# Editing a minibinder against a small secreted Aspergillus protein

A tyrosine in a surface loop marks the site on this target, a small secreted protein from Aspergillus. A helical minibinder of 70 residues is modelled against it.

Target sequence: MQLSIVTLLLSAAAPLTAAWNVTAYSNSDCTGYVTSLEGDKVYGCYWLTGVKDIKAMKASDVPEGWRFIAASGTGCDKFLLSGGDGCYTQGQGFQSFTLVGPS

Starting binder: DEARKEFVREFFNSVVHASRKAETKEEKREILEIGKAALERMLSAQEDEEVRRLLRKYIRMLEEMLEELN

Predicted structure:
């Protein structure tokens, strides 16, 4: 009787990809889920078509050195708030967001 | 305003930087097209003529970069 050979588990190593999440909420305390978006790219301008009264946005898993930028206009414009992970709220609300990396 | 111009400039530079780090032509094209569409969205919402001029300049530069890929 031969000892069993230790079998290496075959697992495809998926590429580790940074995947940020931005979730829009109807309440200023980041409750009242409306919609969310995930991505691994910077530099898109993402806007919330057909949705209004977004009081807060929560950014998660924003890569180190990047900034999340939430905007009250539909073109990543008007009143802006920026930073890393967290819950963002402002009186003007939000209609769009982007992410920028280091320049 | 100066802050808006600085944001647009920083956004454009970040798009170009990301496209240069991409490994394949298909990835580079995707990044440049996403960035161009974002600048076009910004342009559609902007009323300040100086900011609009800067946006049109960067859109043209991204179009030239896309042409150079093929």
């Amino acid at each position: 009787m031969q000892l069993s050979i230790v079998t290496l588990l075959l697992s495809a190593a998926a590429p580790l990809t940074a995947a940020w999440n931005v979730t829009a909420y109807s309440n200023s305390d980041c409750t009242g889920y409306v919609t969310s978006l995930e991505g691994d790219k910077v530099y898109g301008c993402y806007w919330l078509t057909g949705v209004k009264d977004i009081k807060a946005m929560k950014a998660s898993d924003v890569p180190e050195g990047w900034r999340f930028i939430a905007a009250s206009g539909t073109g990543c414009d008007k009143f802006l708030l920026s930073g890393g992970d967290g819950c963002y709220t402002q009186g003007q609300g939000f209609q769009s967001f982007t992410l920028v990396g280091p320049s | 305003d100066e802050a808006r111009k600085e944001f647009v400039r920083e956004f454009f530079n970040s798009v170009v930087h990301a496209s240069r780090k991409a490994e394949t032509k298909e990835e580079k094209r995707e990044i440049l097209e996403i960035g161009k569409a974002a600048l076009e969205r910004m342009l559609s919402a902007q009323e300040d003529e100086e900011v609009r001029r800067l946006l049109r300049k960067y859109i043209r530069m991204l179009e030239e970069m896309l042409e150079e890929l093929n």

Nothing here is measured: the structures are predicted, and each outcome reflects the score a model gives the interface.

At the start, the target's Tyr43 is surrounded by binder residues Phe11, Ser14, Val15 and Ala18 from helix 1 and Ile34 from helix 2. Further along helix 2, Ala38 and Arg41 lie against the target around Cys45. Every edit is made in the binder, and each trial is compared with the parent sequence, meaning the best design so far.

1. What comes of changing glutamate 10 to serine and serine 14 to asparagine, both in helix 1? The variant is inferior by the score. In the parent sequence, Glu10 forms a salt bridge with target Arg67, and Ser14 rests on target Tyr43 with a backbone hydrogen bond. The variant has no reliable placement, so lost charge and crowding by the larger asparagine are only possible explanations.

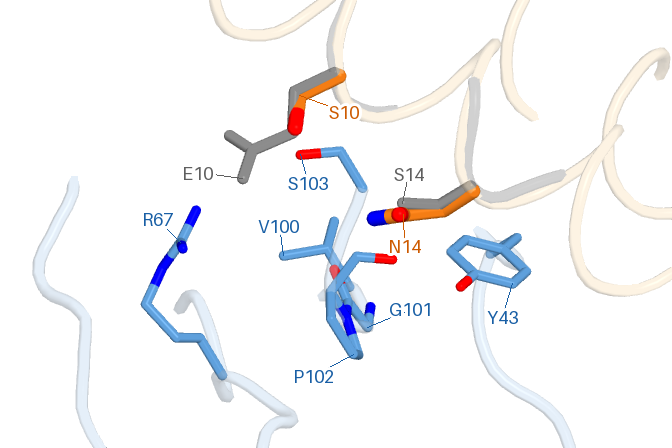
Glutamate 10 to serine and serine 14 to asparagine, with old side chains gray, new ones orange, and target residues, including Tyr43 and Arg67, blue. These views use one predicted model apiece and draw its polar contacts as dashes; the discussion ignores those that don't recur across predictions.

2. How does alanine 45 to glutamate fare in helix 2? It is inferior by the score. Ala45 only grazes target Gly75 and Asp77, and the variant's position is uncertain. A negative charge so near the aspartate may be repelled.

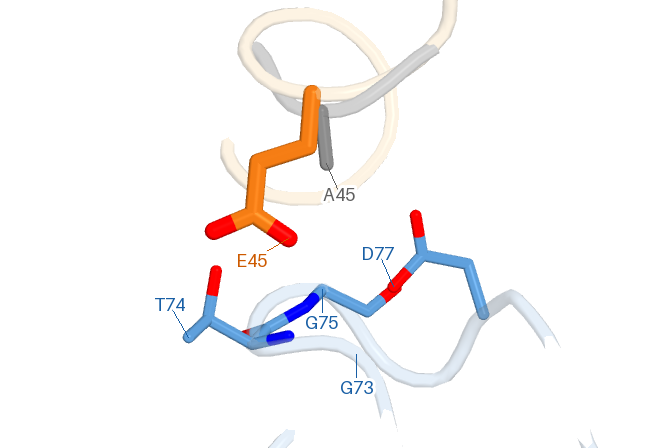
Alanine 45 to glutamate, beside target Thr74, Gly75 and Asp77.

3. What about arginine 4 to glutamine, early in helix 1? This design is superior by the score and becomes the parent sequence. Arg4 brushes target Lys78, while Gln4 lightly touches both Asp77 and Lys78. These faint contacts explain little, though removing a positive charge beside a lysine may ease repulsion.

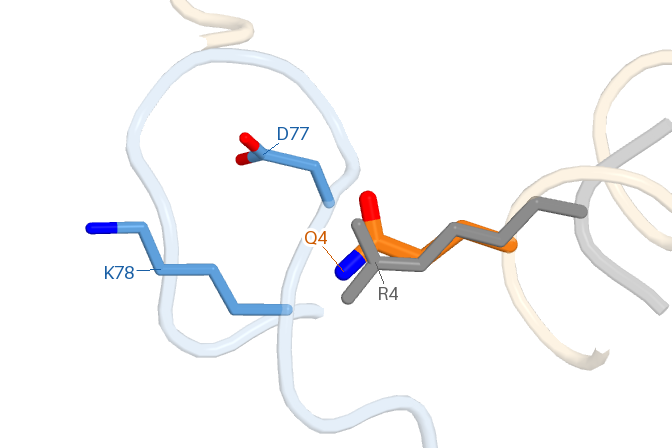
Arginine 4 to glutamine, beside target Asp77 and Lys78.

4. What follows from glutamate 10 to tyrosine with serine 14 to glycine? By the score, the pair is far inferior. Ser14 in the parent sequence hydrogen-bonds to target Tyr43 and the backbone of Gly101, while Glu10 pairs with target Arg67. No dependable arrangement emerges for the variant. Glycine lacks the hydroxyl and tends to loosen helices, but its effect cannot be separated from the tyrosine's.

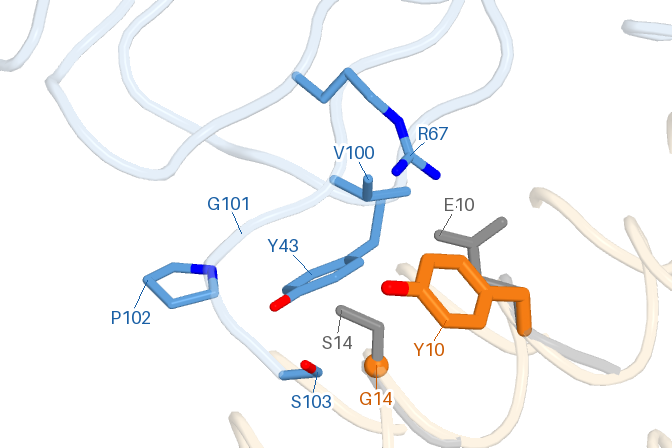
Glutamate 10 to tyrosine and serine 14 to glycine, near target Tyr43, Arg67 and Gly101.

5. How do phenylalanine 11 to tyrosine and arginine 41 to methionine perform? They are far inferior by the score. Phe11 lies against target Tyr43 and Val100. Arg41 lies along target Cys45 and Trp47 and hydrogen-bonds to both the backbone and side chain of Thr74. The new complex is uncertain, but methionine cannot donate those bonds, and the added tyrosine hydroxyl may lack a partner.

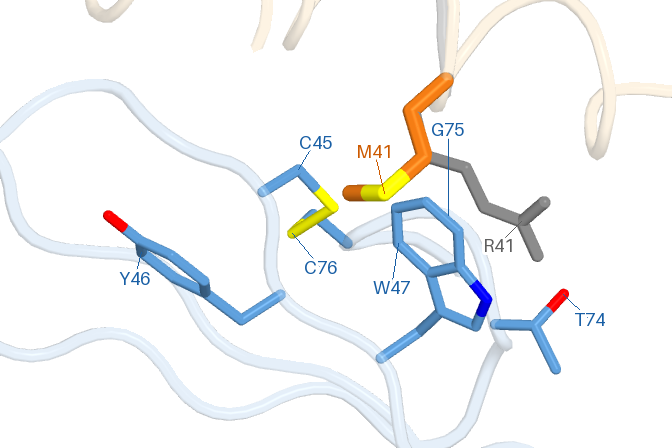
Arginine 41 to methionine, near target Cys45, Trp47 and Thr74.

6. What does alanine 38 to isoleucine do? The result is far inferior by the score. The Ala38 methyl group fits against target Gly44 and Cys45, whereas the variant cannot be placed with confidence. A branched side chain probably needs more room than this close approach allows.

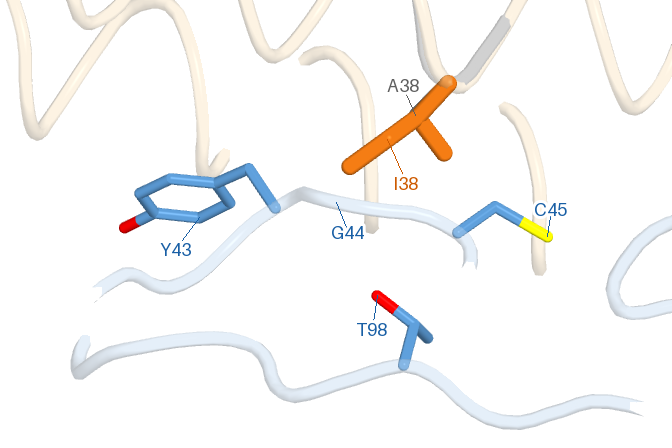
Alanine 38 to isoleucine, facing target Tyr43, Gly44 and Cys45.

7. What happens with alanine 18 to leucine and glycine 35 to phenylalanine? This trial comes out far inferior by the score. Ala18 in helix 1 sits against target Tyr43, and Gly35 in helix 2 just reaches it. Enlarging both may fill the space the tyrosine occupies, although there is no trustworthy pose to confirm it.

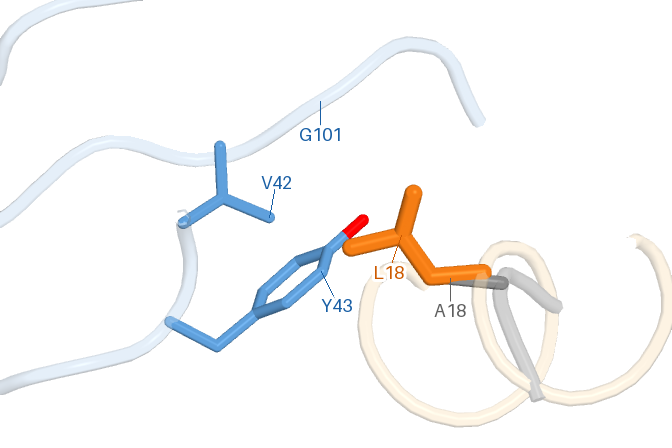
Alanine 18 to leucine, near target Val42, Tyr43 and Gly101.

8. How does the binder take glutamine 4 to tryptophan, alanine 38 to histidine and arginine 41 to methionine? The combination is far inferior by the score. Gln4 has only light contact with target Asp77 and Lys78, and the variant's contacts are unresolved. Plausible costs include a ring crowding target Gly44 and Cys45 and the loss of bonds to Thr74.

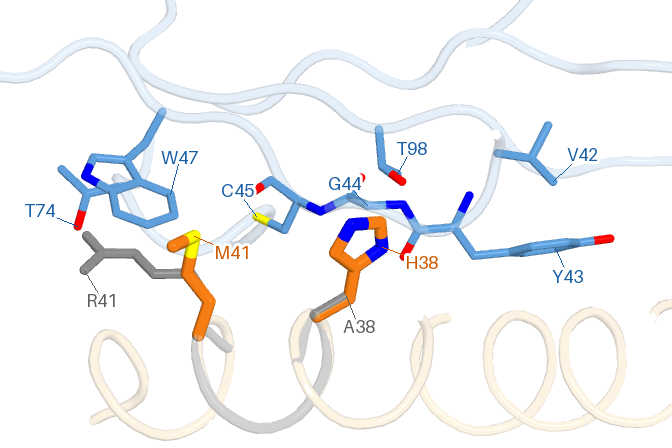
Alanine 38 to histidine and arginine 41 to methionine, near target Gly44, Cys45, Trp47 and Thr74.

9. What results from glutamine 4 to methionine with glycine 35 to alanine? The variant is far superior by the score, and both edits carry forward. Met4 settles against target Asp77, which Gln4 only brushed, while Ala35 still just grazes target Tyr43. Closer packing or alanine's preference for helices may contribute. Binder Glu10 loses its salt bridge to target Arg67, suggesting that this pairing is dispensable.

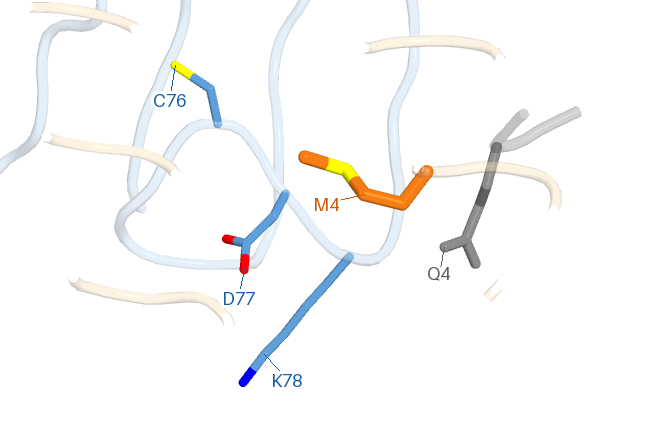
Glutamine 4 to methionine, beside target Cys76, Asp77 and Lys78.

10. What about serine 14 to tryptophan, isoleucine 34 to glutamine and alanine 35 to tyrosine? Together they are far inferior by the score. All three positions previously met target Tyr43, but the binder now sits differently. Trp14 lies on target Trp47 and Thr49, Gln34 hydrogen-bonds to target Tyr46 and the Glu38 backbone, and Tyr35 meets target Leu37 and Tyr46. The added bulk may leave no room for Tyr43.

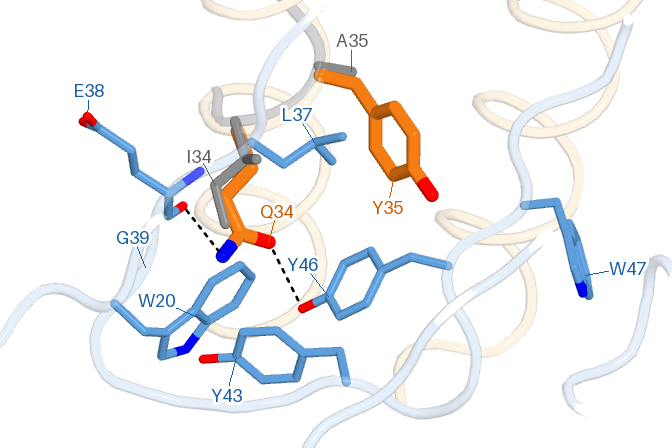
Isoleucine 34 to glutamine and alanine 35 to tyrosine, with target Leu37, Glu38, Tyr43 and Tyr46.

11. Where do arginine 41 to tyrosine and glutamine 46 to methionine lead? They give a design far inferior by the score. Gln46, in a binder loop, scarcely reaches target Asp77, while Arg41 engages target Cys45, Trp47 and Thr74. Losing the arginine seems the likelier cause, though the variant has no convincing placement.

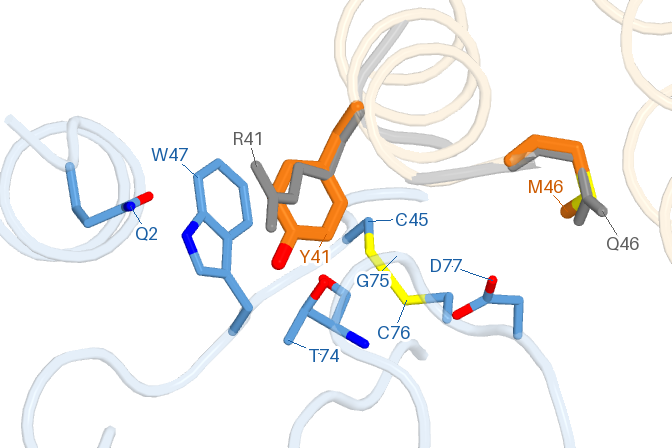
Arginine 41 to tyrosine and glutamine 46 to methionine, near target Trp47, Thr74 and Asp77.

12. How do alanine 18 to valine, alanine 35 to leucine and arginine 41 to leucine compare with the parent sequence? By the score, they are far inferior. Both alanines flank target Tyr43, where larger groups may clash, and leucine cannot reproduce the arginine's hydrogen bonds to target Thr74. The predicted complex is too uncertain to tell these effects apart.

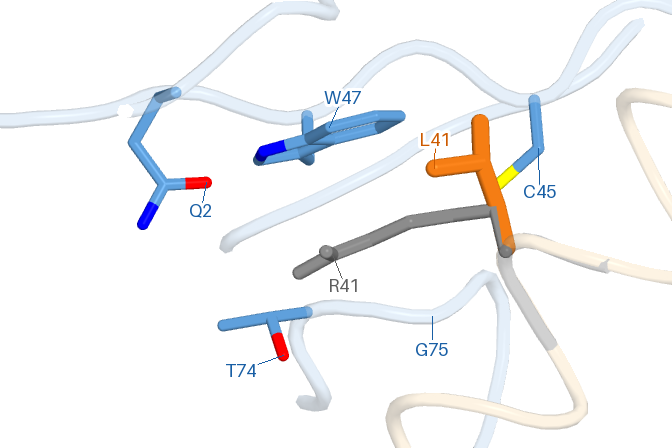
Arginine 41 to leucine, near target Cys45, Trp47 and Thr74.

13. What comes of methionine 4 to glutamine, phenylalanine 11 to tryptophan and histidine 17 to arginine? This set of helix 1 edits is superior by the score and enters the parent sequence. Trp11 keeps the contacts with target Tyr43 and Val100 and adds a hydrogen bond to Thr98, which a phenylalanine ring cannot donate. Gln4 stays against target Asp77 and bonds to the Lys78 backbone, while Arg17 touches target Ser103 less than His17 did. The new bonds may outweigh losses elsewhere: binder Ser14 releases its bond to target Gly101, and binder Ile31 and Ile34 no longer press on Tyr43.

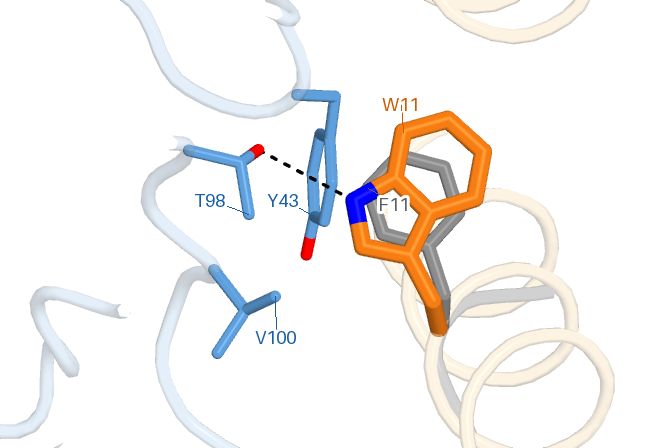
Phenylalanine 11 to tryptophan, among target Tyr43, Thr98 and Val100.

14. What does arginine 41 to glutamine do by itself? It is far inferior by the score. Gln41 retains the contacts with target Cys45 and Trp47 and the bond to the Thr74 backbone, but loses the bond to that threonine's side chain. This suggests that the site calls for arginine's reach, charge or multiple hydrogen-bond donors.

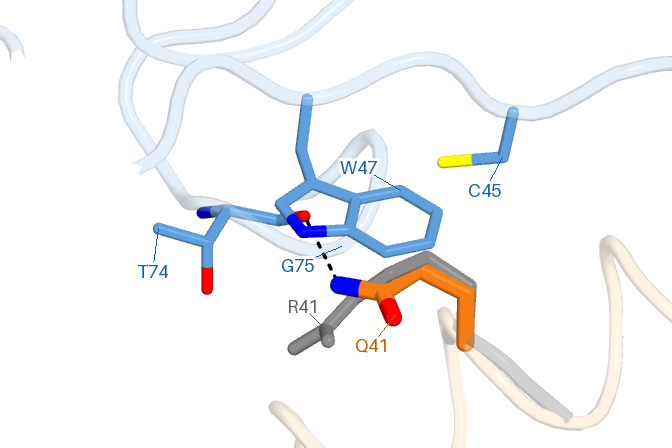
Arginine 41 to glutamine, near target Cys45, Trp47 and Thr74.

15. How does helix 1 respond to alanine 18 to isoleucine and lysine 21 to proline? The variant proves far inferior by the score. Ala18 rests on target Tyr43, and Lys21 hydrogen-bonds to the backbone of target Ser103. No reliable pose remains after the edits. Isoleucine may crowd the tyrosine, while proline removes the lysine's amine and may distort the helix.

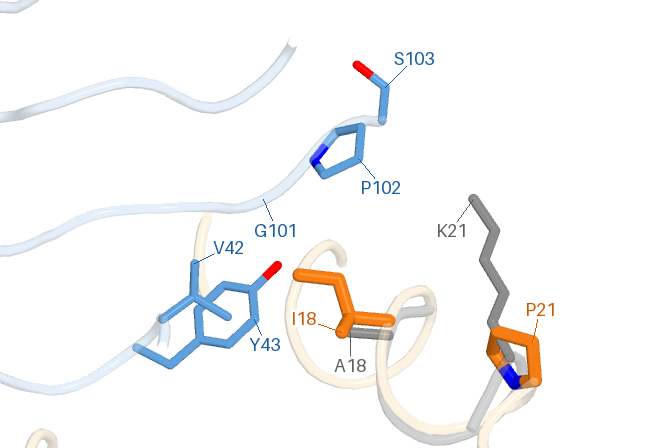
Alanine 18 to isoleucine and lysine 21 to proline, near target Tyr43 and Ser103.

16. What is the effect of alanine 38 to glycine? The edit is inferior by the score. Snug contact with target Gly44 and Cys45 fades to a light touch, although binder Met42 now meets target Cys45 and Cys76. Taken with the isoleucine trial, this suggests that a methyl group suits the gap, and it may also steady the helix.

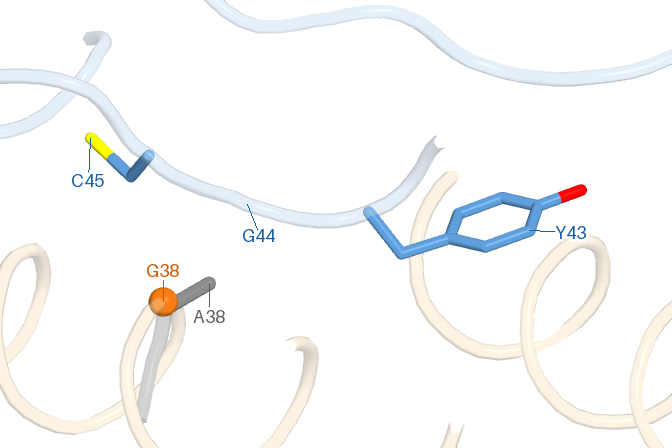
Alanine 38 to glycine, facing target Tyr43, Gly44 and Cys45.

The best design comes from trial 13. It is far superior to the start by the score, and its interface is predicted with confidence. It carries arginine 4 to glutamine, phenylalanine 11 to tryptophan, histidine 17 to arginine and glycine 35 to alanine.

Final binder: DEAQKEFVREWFNSVVRASRKAETKEEKREILEIAKAALERMLSAQEDEEVRRLLRKYIRMLEEMLEELN

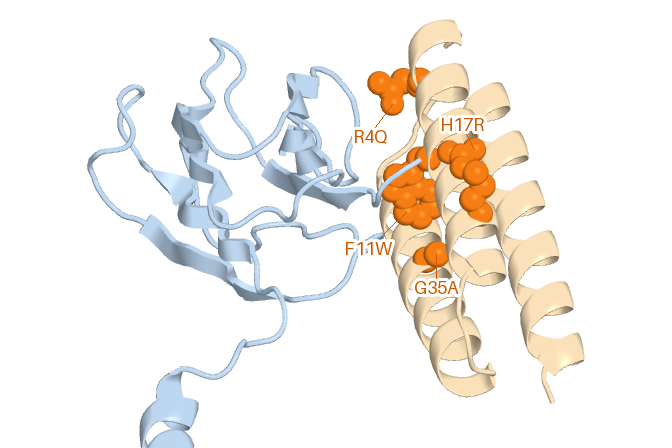
The final complex, with the target pale blue, the binder pale orange, and side chains that differ from the start as orange spheres.

The predictions favor a binder that cradles target Tyr43 with an aromatic residue at position 11 and compact side chains at Ser14, Val15 and Ala18. Tryptophan at 11 also reaches target Thr98, and alanine fits at 35, though neither is tested alone. Single edits give the clearest support to Ala38, against target Gly44 and Cys45, and to Arg41, lying along target Trp47 and bonding to Thr74.

At the edge, the favored designs have uncharged glutamine or methionine at position 4, beside target Asp77 and Lys78. Further modelled contacts join binder Phe7 to target Ile69 and Leu80, binder Lys21 to target Ser103, and binder Glu30 and Ile34 to target Lys41. The predictions argue against replacing Arg41, enlarging or shrinking Ala38, or placing glutamate at 45. On the evidence of combined edits only, they also disfavor bulk at 14, 18 and 35, glycine at 14 and proline at 21.